Engineer: The target is 2-C-methyl-D-erythritol 4-phosphate cytidylyltransferase from Nostoc punctiforme: MYLLIPAAGIGKRMGSNRNKLLLKVRSQPIIAWTLLAAEAANTISWIGIISQPTDWPDFRAILADLKLTKPVELIQGGSTRQESVYNGLQALPLAAEQVLIHDGARCLATPDLFNSCAQAIRHCPGLIAGVPVKDTIKVVDEQGIIQETPDRQKLWAAQTPQGFDVKLLKQCHAEGVRQGWEVTDDAALFEKCGIEVRIVEGEETNLKVTTPQDLAIAEFILTTRGV

The starting nanobody, numbered sequentially along its chain, is: EVQLVESGGGLVKPGGSLRLSCAASGFTISDFDTAWFRQAPGKEREFVSAIRRRGSTYYARSVKGRFTISRDNAKNSLYLQMNSLRAEDTAVYYCAAIFFVTIGYLESDFHYWGQGTLVTVSS

Structure prediction before any mutation:
């Protein structure tokens, strides 16, 4: 399975103008934990890191220390996550019929989750990892007035990995450009194209590290795993 | 190639016990949801029990407290321990797997099925 890792974001919510994936948890950069999980996943055979060239010296130093056995490519990102993923899709080897896309900030995803998604994508055109929503969700208007309470049993929190047929995802990205679609994940492009997207059960510990509090949570989870 | 092969069916007296096995190949059983279904003569296939990837178990009301679903990850196998068997438990029992989230464990949600094993409960 081919894996793309969007890694071009700046850590403004961390109080920094630097890439948050370079911040350390348990003495290793956030991205290093993501890469180690992908290295340990038996179904992952190729890794593409989509990042800005200004981060490449740091990422090359990390890769030199990790000594991964799988091929790893650095791919130039775009101005948005959506554009960065499209650049990554263009950089895939020609043999790639399917792809997993995984946020670099989800450093707590396990090898088993990558393997589950890689197995399941063989049976659908698109999928996401996801977990049931725990809290009651309220829909609000522009004034913040509560409009409705959706049925929580039908609500899922989206995670990565997300899996796709490569040709279909490229087509949906191209359509998104023509239509001016702006999306927060790649599955939303499939939904707008009318393509089925399924859910594979994700992991409660698979948070996206975005705040200093998330660093403390990630530290605790990695300590509990004995790493 | 995904395959599911049931075994352990047979004839048993009311009040007896039987253990069904399902050998899985082509996937890791602990990575996905697996279930038992059954079909009595002249009836539609019905849900019996499921075990989730994370180990949570679910039972149809008619079997709860009498049947126990389990799996052995080392043998890549699913089990159904059936106790206090009744005549109405007579059916062909099917092992099934699903790779995606489902809410209701409907027959139509499952993509992979075994060939079935017959359980007959009679005097």
């Amino acid at each position: 399975m081919y894996l793309l890792i969007p890694a071009a974001g700046i850590g403004k919510r961390m109080g920094s103008n630097r890439n948050k994936l370079l911040l350390k948890v348990r003495s290793q950069p956030i991205i290093a934990w993501t890469l180690l999980a992908a290295e340990a996943a038996n179904t992952i055979s190729w890794i593409g890191i989509i990042s800005q060239p200004t981060d490449w010296p740091d990422f090359r130093a990390i890769l030199a220390d990790l000594k991964l056995t799988k091929p790893v490519e650095l791919i130039q990102g775009g101005s948005t996550r959506q554009e960065s993923v499209y650049n990554g899709l263009q950089a895939l080897p020609l043999a790639a019929e399917q792809v997993l896309i995984h946020d670099g900030a989800r450093c707590l995803a396990t090898p088993d989750l990558f393997n589950s998604c890689a197995q399941a994508i063989r049976h659908c055109p698109g999928l996401i990892a996801g977990v049931p929503v725990k809290d009651t969700i309220k829909v609000v208007d522009e004034q913040g007035i509560i409009q409705e309470t959706p049925d929580r049993q039908k609500l899922w929190a989206a995670q990565t990995p997300q899996g796709f047929d490569v040709k279909l995802l490229k087509q949906c990205h191209a359509e998104g450009v023509r239509q001016g679609w702006e999306v927060t994940d790649d599955a939303a492009l499939f939904e707008k194209c009318g393509i089925e997207v399924r859910i594979v059960e994700g992991e409660e510990t698979n948070l996206k590290v975005t705040t200093p509090q998330d660093l403390a949570i990630a530290e605790f989870i990695l300590t509990t795993r004995g790493v | 190639e995904v395959q599911l092969v049931e075994s352990g069916g047979g004839l048993v007296k009311p009040g007896g016990s039987l253990r069904l096995s399902c050998a899985a190949s082509g996937f890791t059983i602990s990575d996905f949801d697996t279930a038992w279904f059954r079909q009595a003569p002249g009836k539609e296939r019905e849900f019996v029990s499921a075990i989730r990837r994370r180990g949570s178990t679910y039972y149809a009301r008619s079997v709860k407290g009498r049947f126990t679903i389990s799996r052995d990850n080392a043998k890549n196998s699913l089990y159904l321990q059936m106790n206090s068997l009744r005549a109405e438990d007579t059916a062909v029992y099917y092992c099934a797997a699903i790779f995606f989230v489902t809410i209701g464990y409907l027959e139509s949600d499952f993509h992979y099925w075994g060939q079935g094993t017959l359980v007959t409960v009679s005097s």

Analyst: All structures and outcomes here are model predictions, not experimental measurements.

Engineer: What does Phe100Arg in the binder's CDR3 do in the first round?

Analyst: Computed binding goes down sharply. Phe100 lies against the target's Ala120, His123, Cys124, Arg198 and Val200, whereas the arginine variant has no reliable placement. A positive charge probably suits neither that partly nonpolar patch nor Arg198.

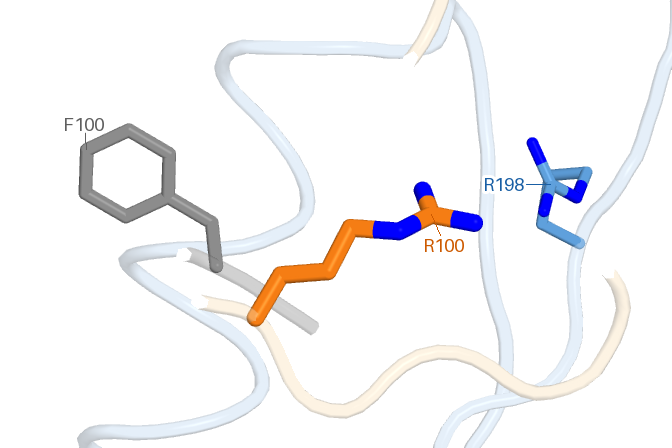
Phe100Arg with target Arg198, the old binder overlaid on the new pose, showing the old side chain gray, the new orange and the target blue. Only one of the repeated predictions is pictured each time, with dashes for its possible hydrogen bonds; a bond that most other predictions lack is treated as absent in the text.

Engineer: And Asp31Ser in CDR1?

Analyst: It ranks slightly higher and becomes the parent sequence. Asp31 sits near the target's Asp112, while serine just grazes target Ser116. Relief of repulsion between the acids is the likely benefit.

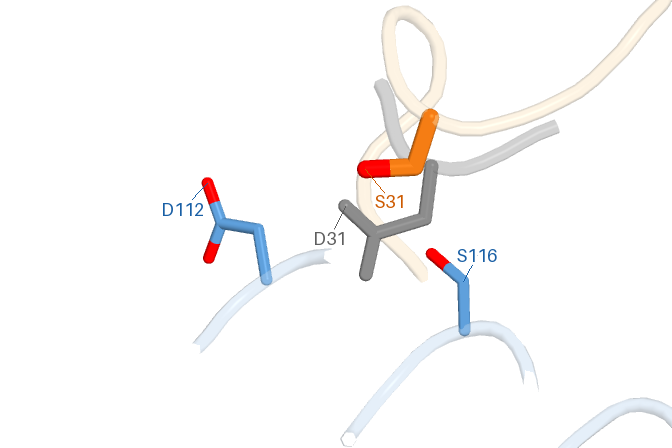
Asp31Ser with target Asp112 and Ser116.

Engineer: What about Thr34Val/Arg54Ala/Ile98Ser/Phe99Asp, across all three loops?

Analyst: The set is predicted to be strongly deleterious. It removes Arg54's salt bridges to target Glu201 and Glu204, along with Phe99's packing against target Gln119, Ala120 and His123. Thr34 and Ile98 have no steady contacts to lose. The new pose is uncertain, and no single edit can be blamed.

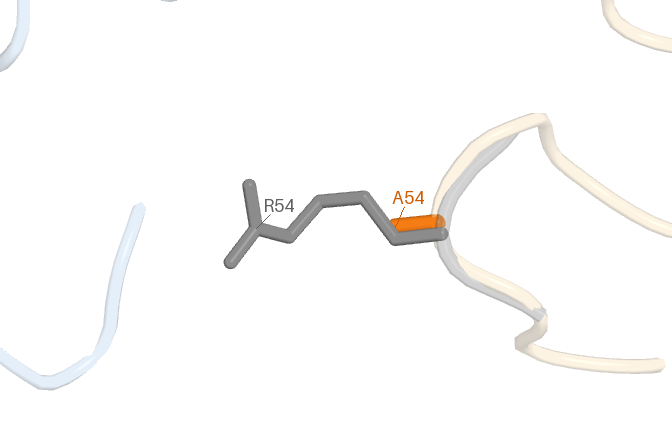
Arg54Ala, with the old binder overlaid on the new pose.

Engineer: How does Phe99His fare alone?

Analyst: It ranks far lower. Histidine keeps a ring where phenylalanine meets the target helix at Gln119, Ala120 and His123, yet the binder no longer settles convincingly. In this sequence, a smaller, more polar ring seems insufficient.

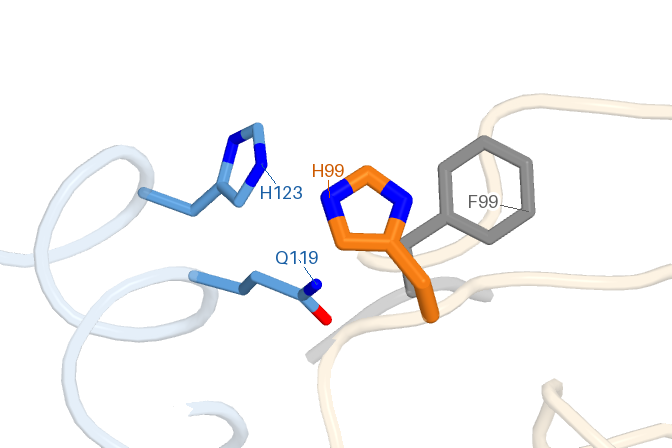
Phe99His in overlay, with target Gln119 and His123.

Engineer: And Arg54Asn in CDR2?

Analyst: It is predicted to be neutral, so the parent sequence stays. The salt bridges to target Glu201 and Glu204 give way to a light touch on Glu201, while binder Phe100 gains contact with target Leu127. Those bridges appear dispensable, perhaps because water competes for the charges.

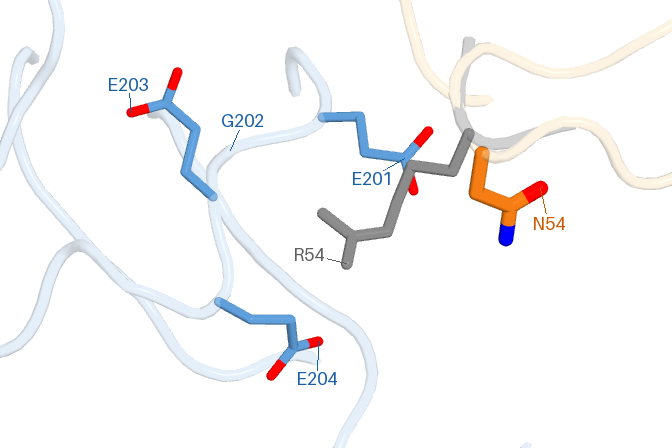
Arg54Asn with target Glu201, Gly202, Glu203 and Glu204.

Engineer: What happens with Ser31Arg/Arg54Ala/Phe99Asp/Ser108Asp?

Analyst: Computed binding goes down steeply, and no dependable pose emerges. Ser31 has little target contact to lose and Ser108 nothing steady, but Arg54's bridges and Phe99's ring disappear again. Putting a carboxylate against the target helix is a plausible cost, though this round doesn't isolate it.

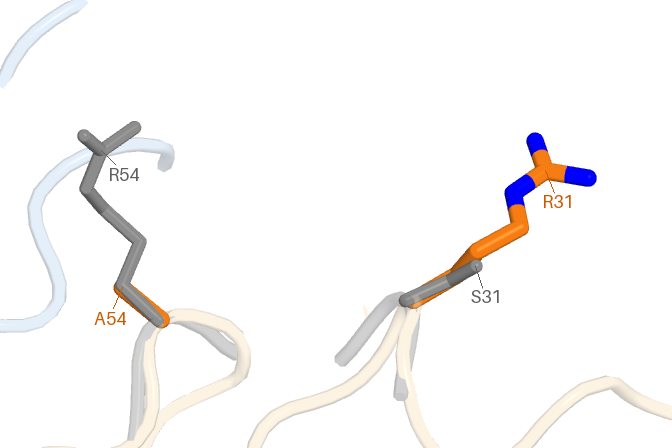
Arg54Ala and Ser31Arg, with the old binder overlaid on the new pose.

Engineer: What about Phe32Leu/Arg54Lys/His111Glu?

Analyst: That ranks higher and is carried forward. In CDR1, Leu32 gives up phenylalanine's contacts with target Ser116 and Gln119. Lys54 still rests against target Glu201, but bridges to Glu203 instead of Glu201 and Glu204. In CDR3, Glu111 only brushes target His123, where histidine packs.

Elsewhere, binder Arg53 trades its bridge to target Glu203 for one to Asp112, and both it and binder Ser31 gain hydrogen bonds to target Ser116. Binder Tyr112 loses its packing against target His123. The new polar contacts may outweigh the lost packing, but the credit belongs to the whole set.

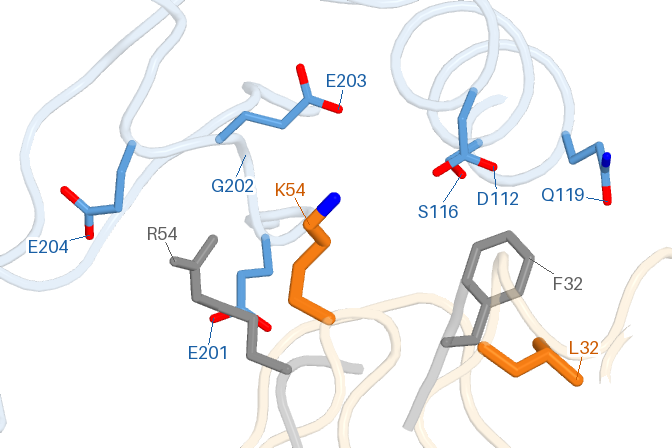
Arg54Lys and Phe32Leu with target residues including Ser116, Gln119, Glu201 and Glu203.

Engineer: And Thr28Gln in CDR1?

Analyst: It is predicted to be strongly deleterious. Thr28 only skims target Gln119, yet with the longer glutamine the binder's placement becomes uncertain. The contacts don't explain so large a drop.

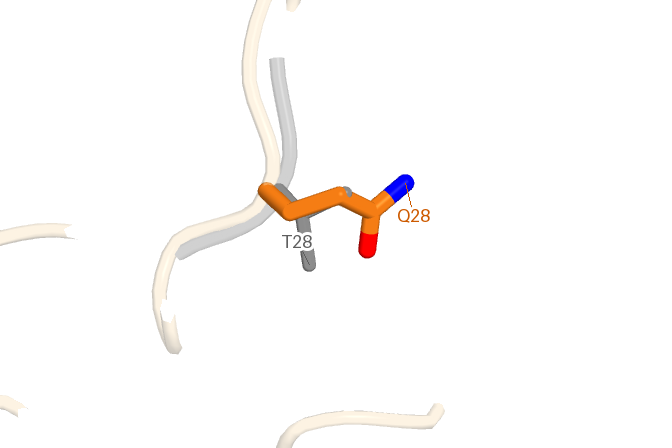
Thr28Gln, with the old binder overlaid on the new pose.

Engineer: What does Phe99Ser do?

Analyst: Computed binding goes far down, leaving no trustworthy pose. Serine is probably too small to cover the surface that phenylalanine spans across target Gln119, Ala120 and His123.

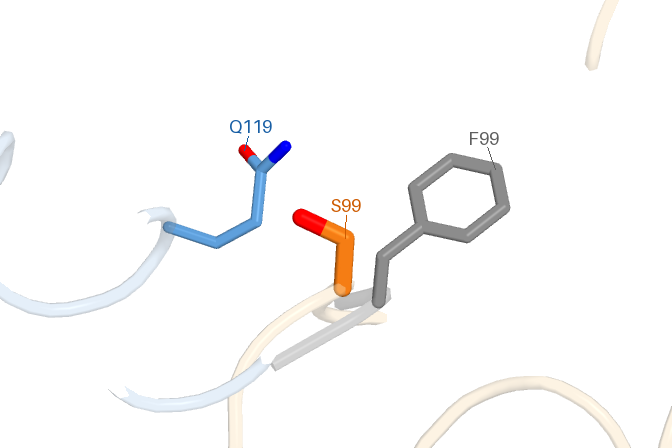
Phe99Ser in overlay, with target Gln119.

Engineer: And Phe99Leu?

Analyst: This also ranks far lower, without a reliable placement against that helix. Leucine is nonpolar but branched, which suggests that hydrophobicity alone cannot replace a flat ring here.

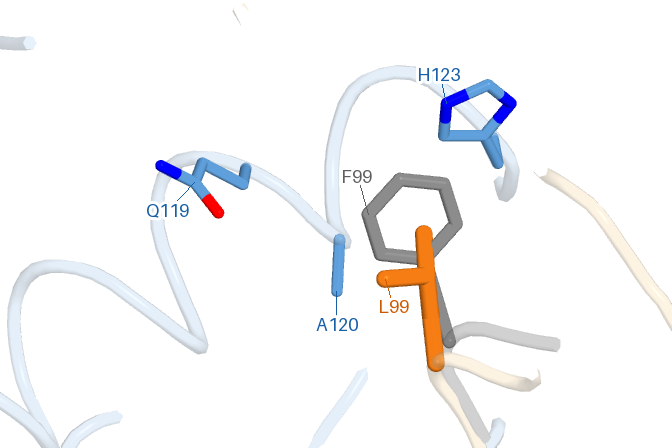
Phe99Leu with target Gln119, Ala120 and His123.

Engineer: How about Thr28Leu/Arg53Gln/Tyr112Thr?

Analyst: Together they are predicted to be highly deleterious. In the parent sequence, Arg53 bridges to target Asp112 and hydrogen-bonds to Ser116 and the Glu201 backbone. Tyr112 hydrogen-bonds to target His123, and Thr28 grazes target Gln119. Glutamine lacks arginine's charge and threonine lacks tyrosine's reach, but the new pose is unresolved and any of the edits could be responsible.

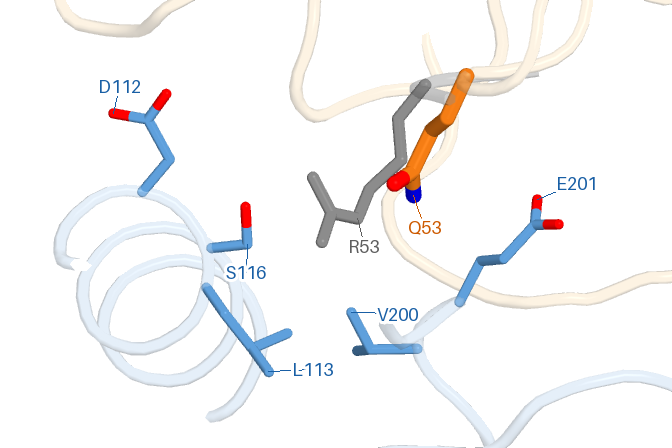
Arg53Gln with target Asp112, Leu113, Ser116, Val200 and Glu201.

Engineer: What comes of Phe27Ser/Ser31Leu/Phe99Leu/Phe100Glu?

Analyst: The variant ranks far lower and has no credible pose. It removes Phe27's light contact with target Gln119, the Ser31 hydroxyl beside target Ser116, and both adjacent CDR3 rings. Phe99Leu is already costly alone, so the others' shares are unknown.

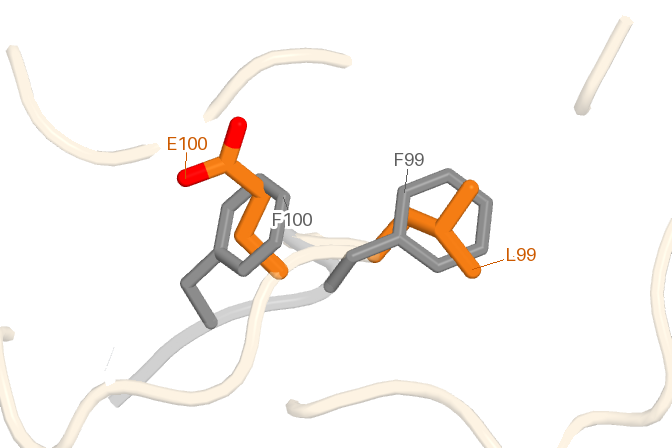
Phe100Glu and Phe99Leu, with the old binder overlaid on the new pose.

Engineer: And Ile29Leu/Phe99His/Gly104Glu/Glu111Arg?

Analyst: Computed binding goes up, making this the parent sequence. His99 keeps the packing against target Gln119, Ala120 and His123 and adds a hydrogen bond to His123. Arg111 both packs against and hydrogen-bonds to that same histidine, which glutamate hardly reaches. Binder positions 29 and 104 make no steady contact before or after. Binder Phe27 settles against target Gln119, while Phe100 loses target Val200.

Since Phe99His alone ranks far lower in an earlier sequence, its effect seems to depend on context. Arg111 may support it, but no variant isolates that pairing.

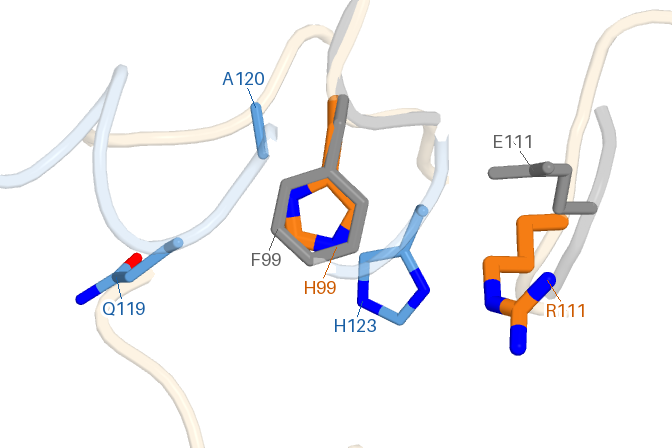
Phe99His and Glu111Arg with target Gln119, Ala120 and His123.

Engineer: What about Leu32Phe/Lys54Ala/His99Pro/Arg111Glu?

Analyst: It ranks lower. Pro99 still meets target Ala120 and His123 but loses Gln119 and the hydrogen bond. Ala54 cannot bridge to target Glu203, although binder Arg53 picks that up. Phe32 takes over from binder Phe27 against target Gln119, and Glu111 keeps arginine's contacts with target His123. Thinner coverage at position 99 may contribute to the drop.

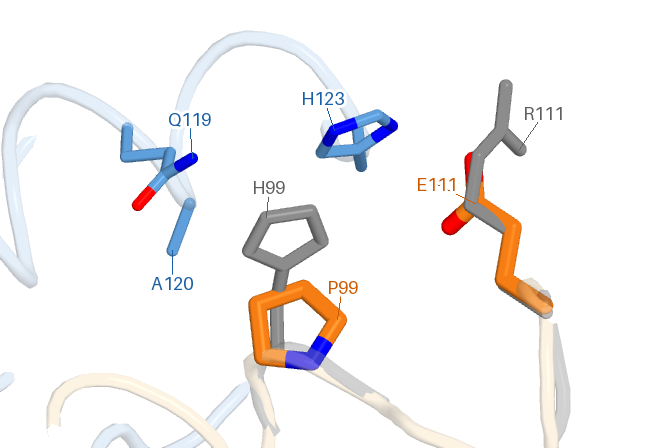
His99Pro and Arg111Glu with target Gln119, Ala120 and His123.

Engineer: And Ser56Gly in CDR2?

Analyst: Computed binding is essentially unchanged, and the edit isn't kept. Neither residue steadily touches the target. Binder Ser31 gains packing against target Ser116, while Phe27 loses it against target Gln119.

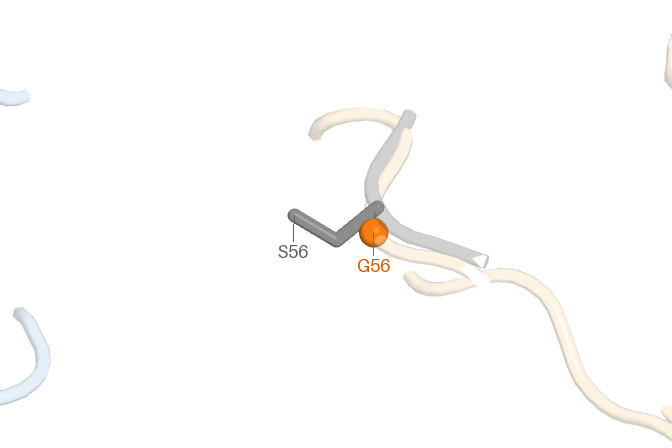
Ser56Gly, with no target residue close enough to draw.

Engineer: How does Phe27Asn/His99Ser/Val101Leu fare?

Analyst: It is predicted to be severely deleterious, with no dependable pose. The rings against target Gln119 go, and so does Val101, which nestles against target Trp156, Ile199 and Glu201 and pairs backbones with Ile199. Leucine might crowd that site, but serine at 99 is already suspect from its own round.

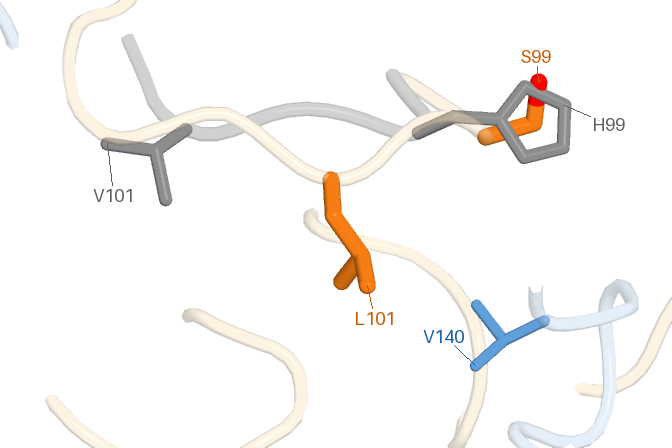
Val101Leu and His99Ser in overlay, with target Val140.

Engineer: What about Ile98Tyr/Phe100Leu/Arg111Ser, all in CDR3?

Analyst: Computed binding goes down a long way. Tyr98 hydrogen-bonds to target Arg198, which isoleucine only grazes. Leu100 keeps target Cys124 and Arg198 and reaches Leu127, but leaves Ala120 and His123, and Ser111 scarcely meets His123. Binder Phe27 and Ser31 also lose contacts with that helix. The gains on the strands apparently cannot repay those losses.

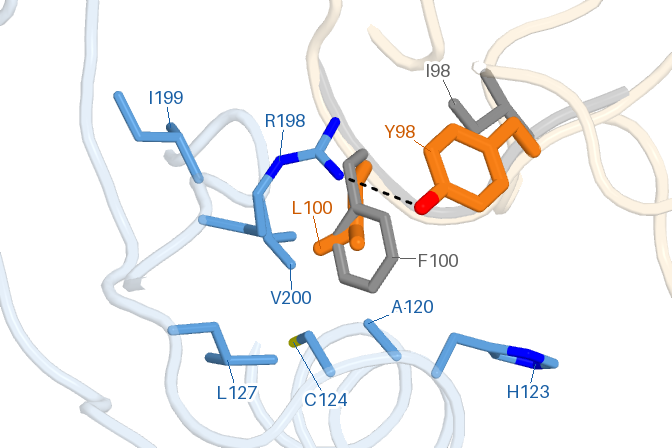
Phe100Leu and Ile98Tyr in overlay, with target residues including Ala120, His123, Leu127 and Arg198.

Engineer: And Tyr105Phe in CDR3?

Analyst: It ranks about level, so the parent sequence stands. Neither ring contacts the target steadily, and the hydroxyl seems unimportant. Binder Lys54 gains a backbone hydrogen bond to target Glu201, while Phe27 loses its packing against target Gln119.

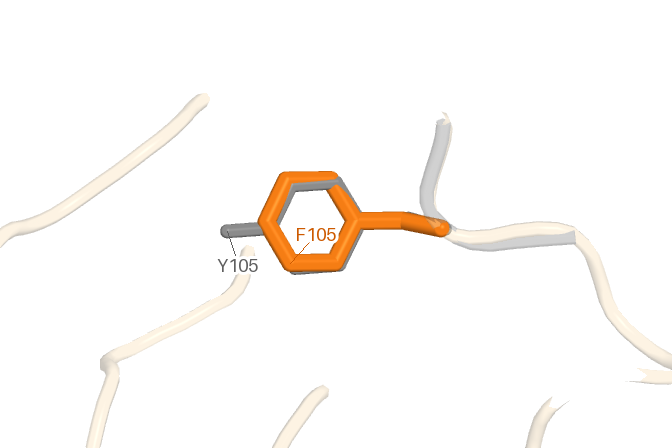
Tyr105Phe, with no target residue close enough to draw.

Engineer: Which design is best overall?

Analyst: The one from round thirteen, carrying Ile29Leu/Asp31Ser/Phe32Leu/Arg54Lys/Phe99His/Gly104Glu/His111Arg relative to the start. It ranks far higher than the starting nanobody, with moderate confidence in its predicted interface: EVQLVESGGGLVKPGGSLRLSCAASGFTLSSLDTAWFRQAPGKEREFVSAIRRKGSTYYARSVKGRFTISRDNAKNSLYLQMNSLRAEDTAVYYCAAIHFVTIEYLESDFRYWGQGTLVTVSS

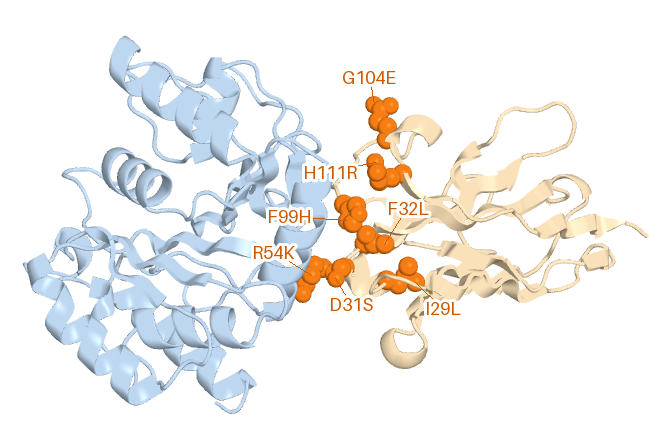
The whole final complex, target pale blue and binder pale orange, with side chains that differ from the start as orange spheres.

Engineer: What does this target want from a binder?

Analyst: The predictions favor a CDR3 that covers both the helix around target His123 and the strand around Ile199. That means phenylalanine at binder position 100 and a flat ring at 99, with histidine favored only alongside other edits. Binder Val101 supplies compact packing and backbone pairing, while Arg111 and Tyr112 hydrogen-bond to target His123, though none of these three is tested alone.

Around that core, the predictions favor serine over aspartate at binder position 31, near target Asp112 and Ser116. The binder's basic Arg52, Arg53 and Lys54 face the acidic stretch at target Glu201 and Glu203, although position 54 tolerates asparagine. The predictions disfavor arginine at binder position 100, serine or leucine at 99, glutamine at 28, and combinations that trade away helix contacts for new ones on the strands.